# Substitutions in a minibinder against a Lactobacillus metallo-endopeptidase

The target is an ImmA/IrrE family metallo-endopeptidase from Lactobacillus.

Target sequence: MLENCSNDLAVKNTINYLANYAMDHDIGVCLTSDLSPFIPSSSSVALRSVVINLNADNVPLQFAHELGHVLNEDDGVLYFTTFTNGSSAESNATKTGIKLLLDYYFREVPIEEINLSNFMSFYKIPLLFTDYVYSLKLQ

Starting binder sequence: MFTLKQMIRMLQELDPKVYPEELKRLDKIEDNDAEGIKKLYVRFMKKEALRRGIDPSQYGDAFN

Predicted complex (target, then binder):
Amino acid sequence: MLENCSNDLAVKNTINYLANYAMDHDIGVCLTSDLSPFIPSSSSVALRSVVINLNADNVPLQFAHELGHVLNEDDGVLYFTTFTNGSSAESNATKTGIKLLLDYYFREVPIEEINLSNFMSFYKIPLLFTDYVYSLKLQ
Amino acid sequence: MFTLKQMIRMLQELDPKVYPEELKRLDKIEDNDAEGIKKLYVRFMKKEALRRGIDPSQYGDAFN
Repeated sequence: MLENCSNDLAVKNTINYLANYAMDHDIGVCLTSDLSPFIPSSSSVALRSVVINLNADNVPLQFAHELGHVLNEDDGVLYFTTFTNGSSAESNATKTGIKLLLDYYFREVPIEEINLSNFMSFYKIPLLFTDYVYSLKLQ
Repeated sequence: MFTLKQMIRMLQELDPKVYPEELKRLDKIEDNDAEGIKKLYVRFMKKEALRRGIDPSQYGDAFN
């Protein structure tokens, strides 16, 4: 459990963490509530910037994923959040994003008390990344 | 931290010769016209996806 706060507060705290991380790494951020919930978040590696749709049901994961594209310096000019594309760039962006989310989770909970099943369920991380997530706990 | 209108402008300005009319449309939209800014963002991102070879239909109806 991320803390004894509501799920809405825990989501807001994660978004603030990611926004601060982005600013510390010179990544431009747009957080918007103006888009319909099904419009994916996006990133531009050329602008070193992300646009995050706050109306989505998995905002922290989308945010971390798009930061992953920028941090990985991926070749694409434009990315939209997807978890069904099998490309190595998309998979690596998700892995980088998972590390950012887990770094935040480690700040809140001692490593021996971490529950990775709850971590994955809370952030809606696709189950195909289960082996990767559990590999990070052992590091 | 950037507003959505600022992000649209920055994206359009990466290739300003490609989207000269979109820049003019953006300049006419008031900063407080959230619905107008949303509609321009959706239209612009669909056009940019297509120009970059990204099929927007892989996101269902998100850009319609």

Every structure and every effect on binding described here is a computed prediction, not a measurement.

1. Problem: Is there any binding benefit from the binder substitution R52Q? Solution: No predicted benefit, and no harm. In helix 3, R52 rests against target V77, whereas the glutamine hydrogen bonds to the backbone of target L78. One interaction seems to make up for the other. The starting design remains the reference, the best design so far, on which each new mutant is built.

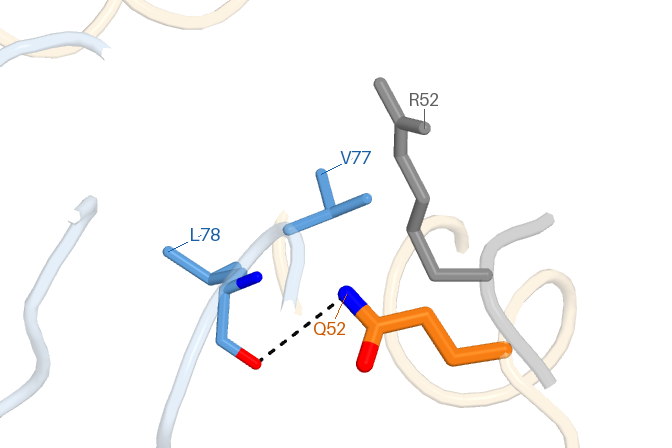
R52Q beside target V77 and L78, with the old side chain in gray, the new one in orange and target residues in blue. In every panel, a dashed line is a polar contact in that particular model; the discussion ignores those that don't recur across predictions.

2. Problem: Is the Y41I mutant an improvement or a regression over the reference? Solution: A large predicted regression. Y41, in helix 3, lies against target L35 and V51 and hydrogen bonds to target S42. Isoleucine is shorter and has no hydroxyl, so it probably cannot do both jobs, though the mutant's placement is too uncertain to read contacts from. Y41 stays.

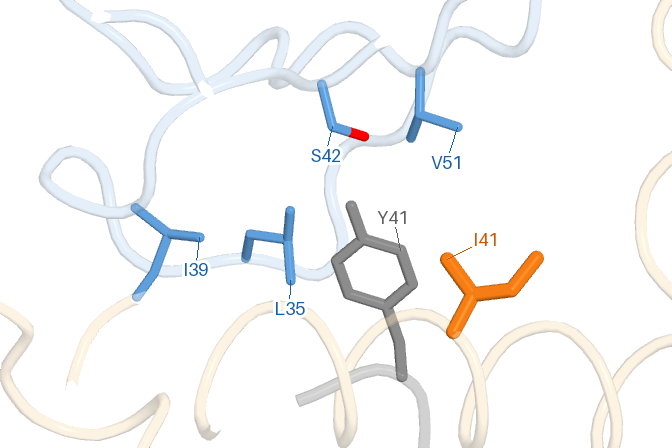
Y41I with target L35, I39, S42 and V51.

3. Problem: With Y59F, would the binder hold the target more firmly? Solution: No, it is predicted to hold far less firmly. Either ring at this position in the binder's C-terminal loop touches target P40 and F80, so the contacts do not explain the loss. The hydroxyl is the only chemical difference, which suggests that it matters, and the tyrosine is kept.

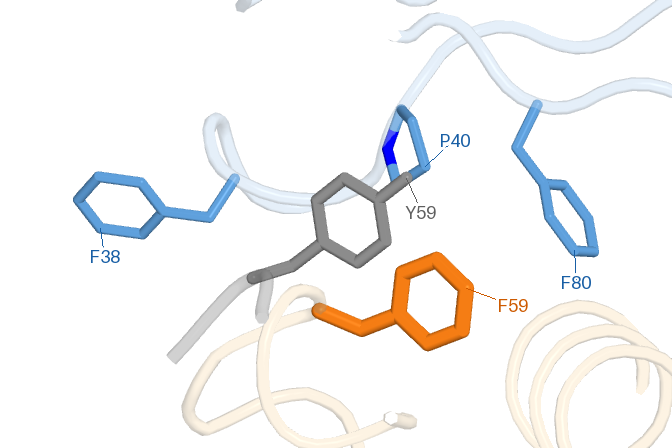
Y59F near target F38, P40 and F80, with the old binder laid onto the new pose.

4. Problem: Does M10E make a better, worse or equivalent binder? Solution: A much worse one, by prediction. Like methionine, the glutamate in helix 1 touches target L47, and a charge against that greasy side chain is probably costly. The binder's N-terminus also rearranges: M1 leaves target V29 and L31, while F2 loses its backbone hydrogen bond to V29 and settles against target V29, C30 and S49. The reference keeps M10.

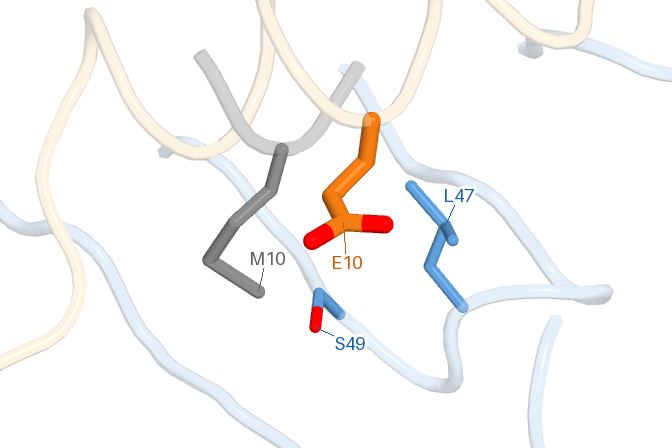
M10E with target L47 and S49.

5. Problem: What's the likely effect of A49M? Solution: Likely a gain in binding. This helix 3 position touches target F80 before and after, but a long, flexible methionine can plausibly cover more of the ring than alanine's methyl group. The gain comes even though binder Y41 loses contact with target V51. This mutant becomes the reference.

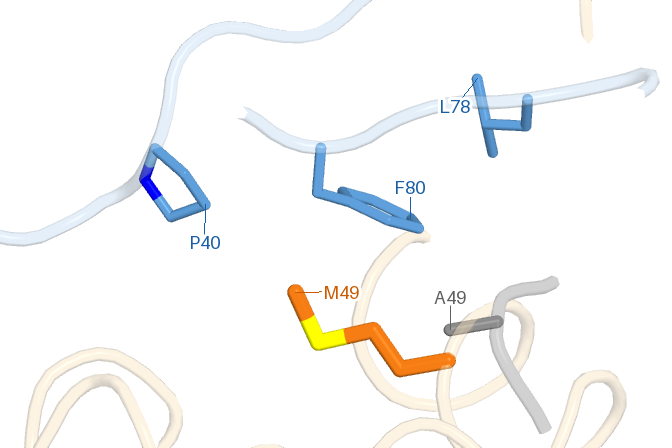
A49M with target P40, L78 and F80.

6. Problem: Does the V42K mutant show enhanced affinity over the reference? Solution: No, its predicted affinity is greatly diminished. V42, in helix 3, only grazes target I39, while lysine presses against it. The closer contact may come at the price of drawing a charged group out of water toward a hydrophobic surface. Valine is retained.

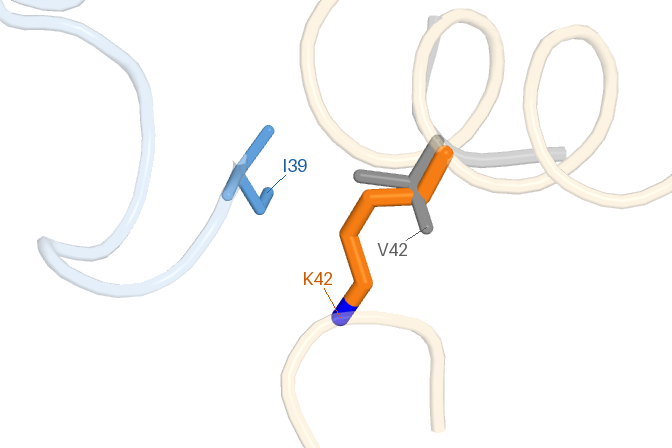
V42K next to target I39.

7. Problem: Does E48Q bring any binding benefit? Solution: Yes, a predicted benefit. Both side chains reach from helix 3 to target L78. Glutamine keeps roughly the same shape without the charge, which likely suits a nonpolar neighbor better. Elsewhere, binder Y41 regains target V51 and binder R52 lets go of target V77. E48Q joins A49M in the reference.

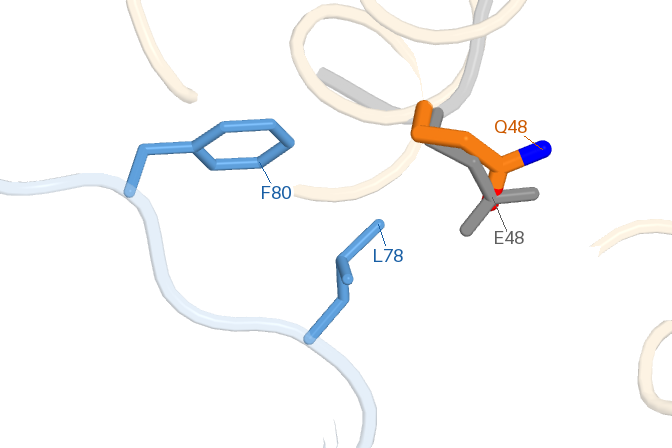
E48Q with target L78 and F80.

8. Problem: In terms of binding, is M45L an improvement or a regression? Solution: A predicted regression. M45, in helix 3, spans target L78 and F80, but leucine reaches only F80. Binder V42 picks up target I39, and binder L4 loses target L35. The branched leucine may fit this spot less comfortably than a flexible, unbranched chain, and the substitution is dropped.

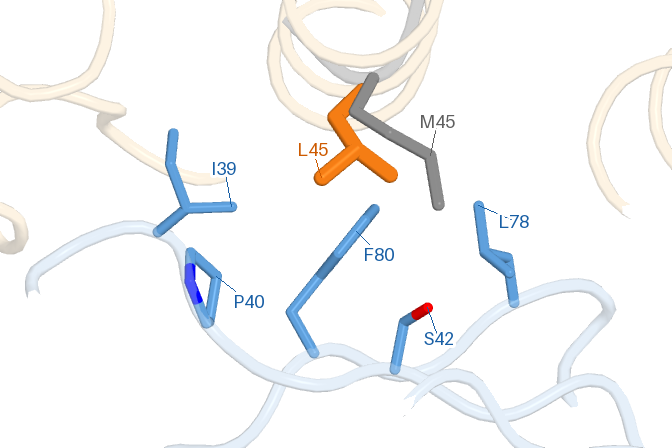
M45L among target I39, P40, S42, L78 and F80.

9. Problem: Would Y41H give the binder a firmer hold? Solution: No, the computed hold is far weaker. Histidine still meets target L35, but it loses both the contact with target V51 and the hydrogen bond to target S42. A smaller, more polar ring apparently cannot bridge these residues as tyrosine does. The reference is unchanged.

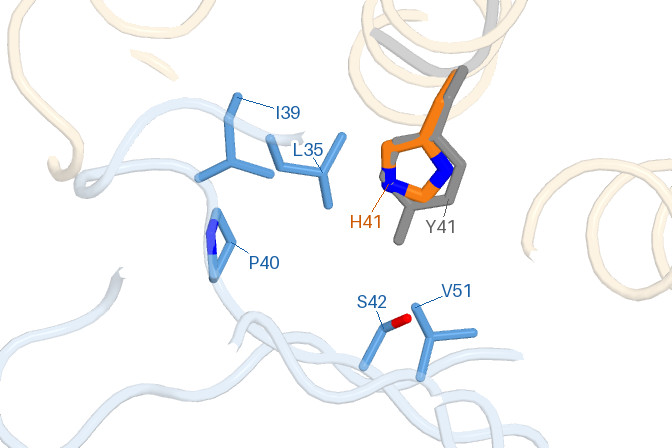
Y41H among target L35, I39, P40, S42 and V51.

10. Problem: Is the F63W mutant a better binder, a worse one or equivalent? Solution: Equivalent, as modelled. F63, in the C-terminal loop, sits on target P40, and the larger tryptophan also reaches target I39. Meanwhile, binder L4 and K38 both lose target L35, which may offset the added contact. The reference keeps F63.

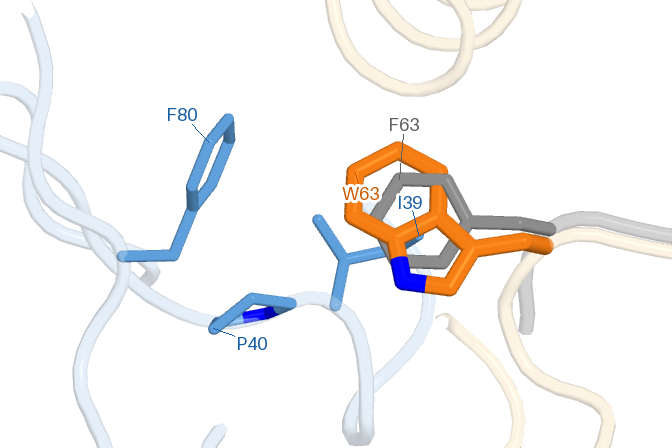
F63W with target I39, P40 and F80.

11. Problem: What is Y41L likely to do? Solution: It likely causes a large loss in binding. Leucine keeps target L35 but misses target V51 and cannot hydrogen bond to target S42. Binder M45 trades target L78 for I39 and P40, and binder L4 loses target L35. Hydrophobicity alone seems insufficient at position 41, and tyrosine remains.

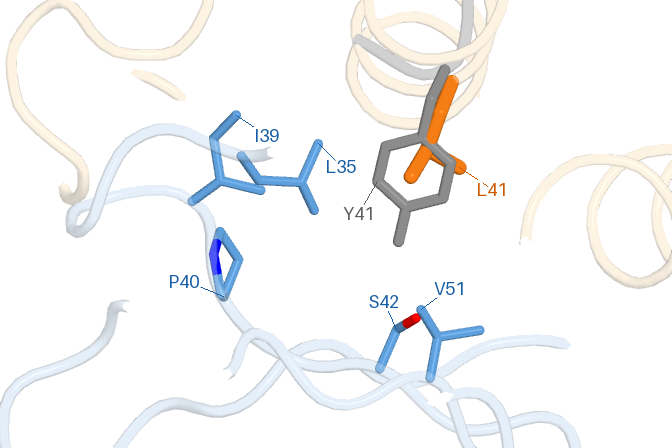
Y41L among target L35, I39, P40, S42 and V51.

12. Problem: Does F63H enhance affinity over the reference? Solution: No, computed affinity falls sharply. Phenylalanine rests on target P40, while histidine finds no lasting contact. Other loop interactions go too: binder I54 with target F80, binder A62 with target F38, and the hydrogen bond from binder Y59 to the backbone of target T81. A large hydrophobic ring here may anchor the whole loop. F63 stays.

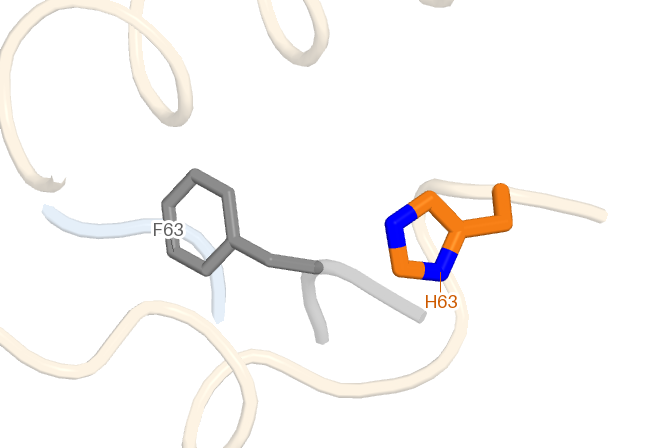
F63H with the old binder laid onto the new pose and no target residue close enough to draw.

13. Problem: Is there a binding benefit from L14M? Solution: Neither benefit nor harm is predicted. L14, in helix 1, touches target L47, and methionine adds target A46. This patch seems content with either hydrophobic side chain, and the reference keeps its leucine.

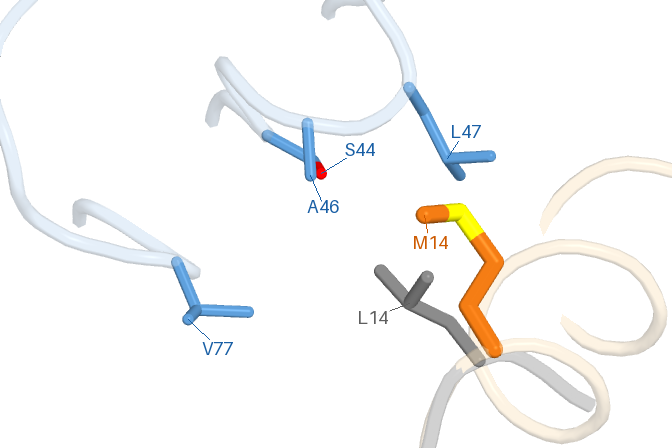
L14M with target S44, A46, L47 and V77.

14. Problem: Is the M45Q mutant an improvement or a regression? Solution: Neither; it is predicted to perform on par. Glutamine keeps target F80 and loses target L78, which binder R52 now touches. Leucine also loses L78 yet fares worse, so the difference may lie in glutamine's unbranched, methionine-like shape or in the help from R52. M45 is retained.

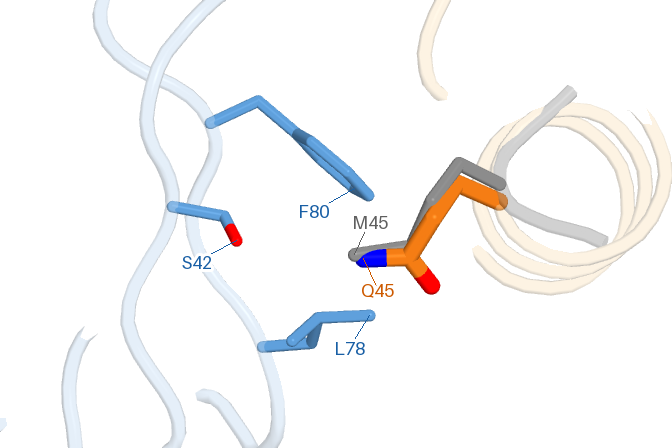
M45Q with target S42, L78 and F80.

15. Problem: Would the binder grip more firmly with M45F? Solution: No, its expected grip is much weaker. Phenylalanine keeps target L78 and F80 and adds target S42, so the contacts alone do not account for the drop. The rigid ring may crowd the space near S42, where binder Y41 makes its hydrogen bond. The reference stands.

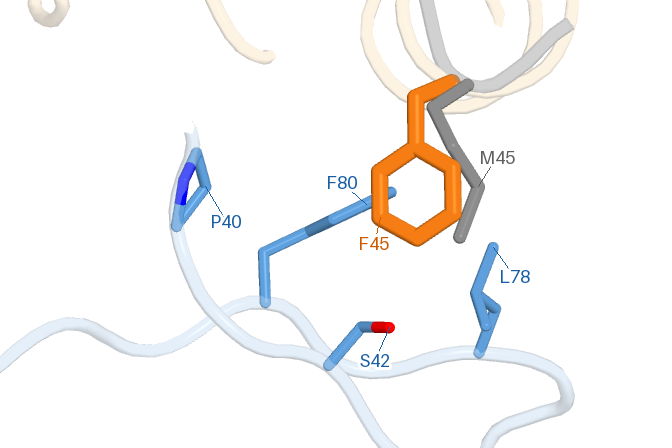
M45F with target P40, S42, L78 and F80.

16. Problem: Does Y41E give a better, worse or equivalent binder? Solution: A far worse one, according to the prediction. The mutant has no reliable placement on the target, so its contacts are unknown. Glutamate removes the ring that lies against target L35 and V51, and its charge is probably a poor match for them. Y41 stays.

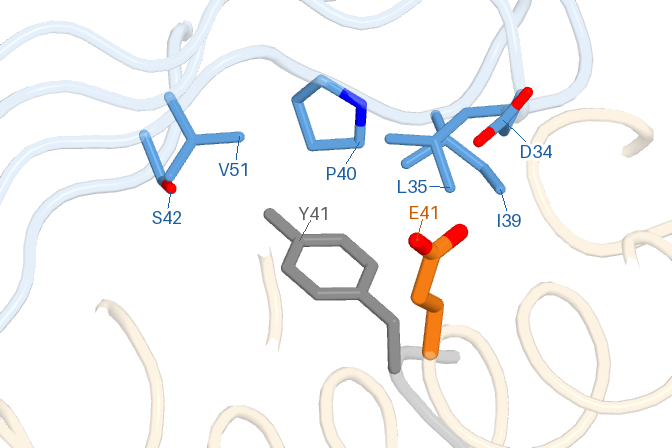
Y41E laid onto the earlier design's pose, with target D34, L35, I39, P40, S42 and V51.

The best design carries E48Q and A49M. Its interface is modelled with confidence, and it is predicted to bind far better than the starting design.

Final binder sequence: MFTLKQMIRMLQELDPKVYPEELKRLDKIEDNDAEGIKKLYVRFMKKQMLRRGIDPSQYGDAFN

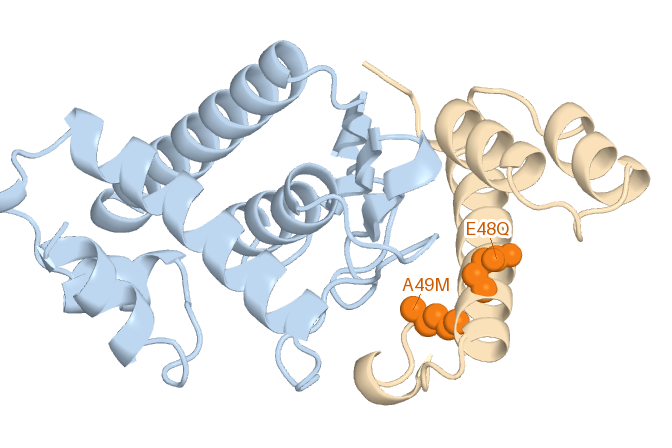
The final complex, with the target in pale blue, the binder in pale orange and the E48Q and A49M side chains as orange spheres.

So what does this target want? The predictions favor a mostly hydrophobic face with a few well-placed hydrogen bonds. On helix 3, they favor tyrosine at binder position 41, bridging target L35, V51 and S42. Facing target L78 and F80, they favor flexible, uncharged side chains: methionine or glutamine at 45, glutamine at 48, and methionine at 49, which also reaches target P40 in the final design.

In the binder's C-terminal loop, they favor phenylalanine or tryptophan at 63 over target P40, and tyrosine at 59, whose hydrogen bond to the target T81 backbone in the final design may hint at why its hydroxyl matters. On helix 1, methionine at 10 and leucine or methionine at 14 suit target L47. Binder F2, L4 and M7 also lie against the target's strands, though no mutant tests them.

The predictions argue against replacing binder Y41, placing glutamate at 10 or lysine at 42 beside nonpolar target residues, putting leucine or phenylalanine at 45, and using phenylalanine at 59 or histidine at 63. An added contact is not enough on its own: shape and charge appear to need to suit the site as well.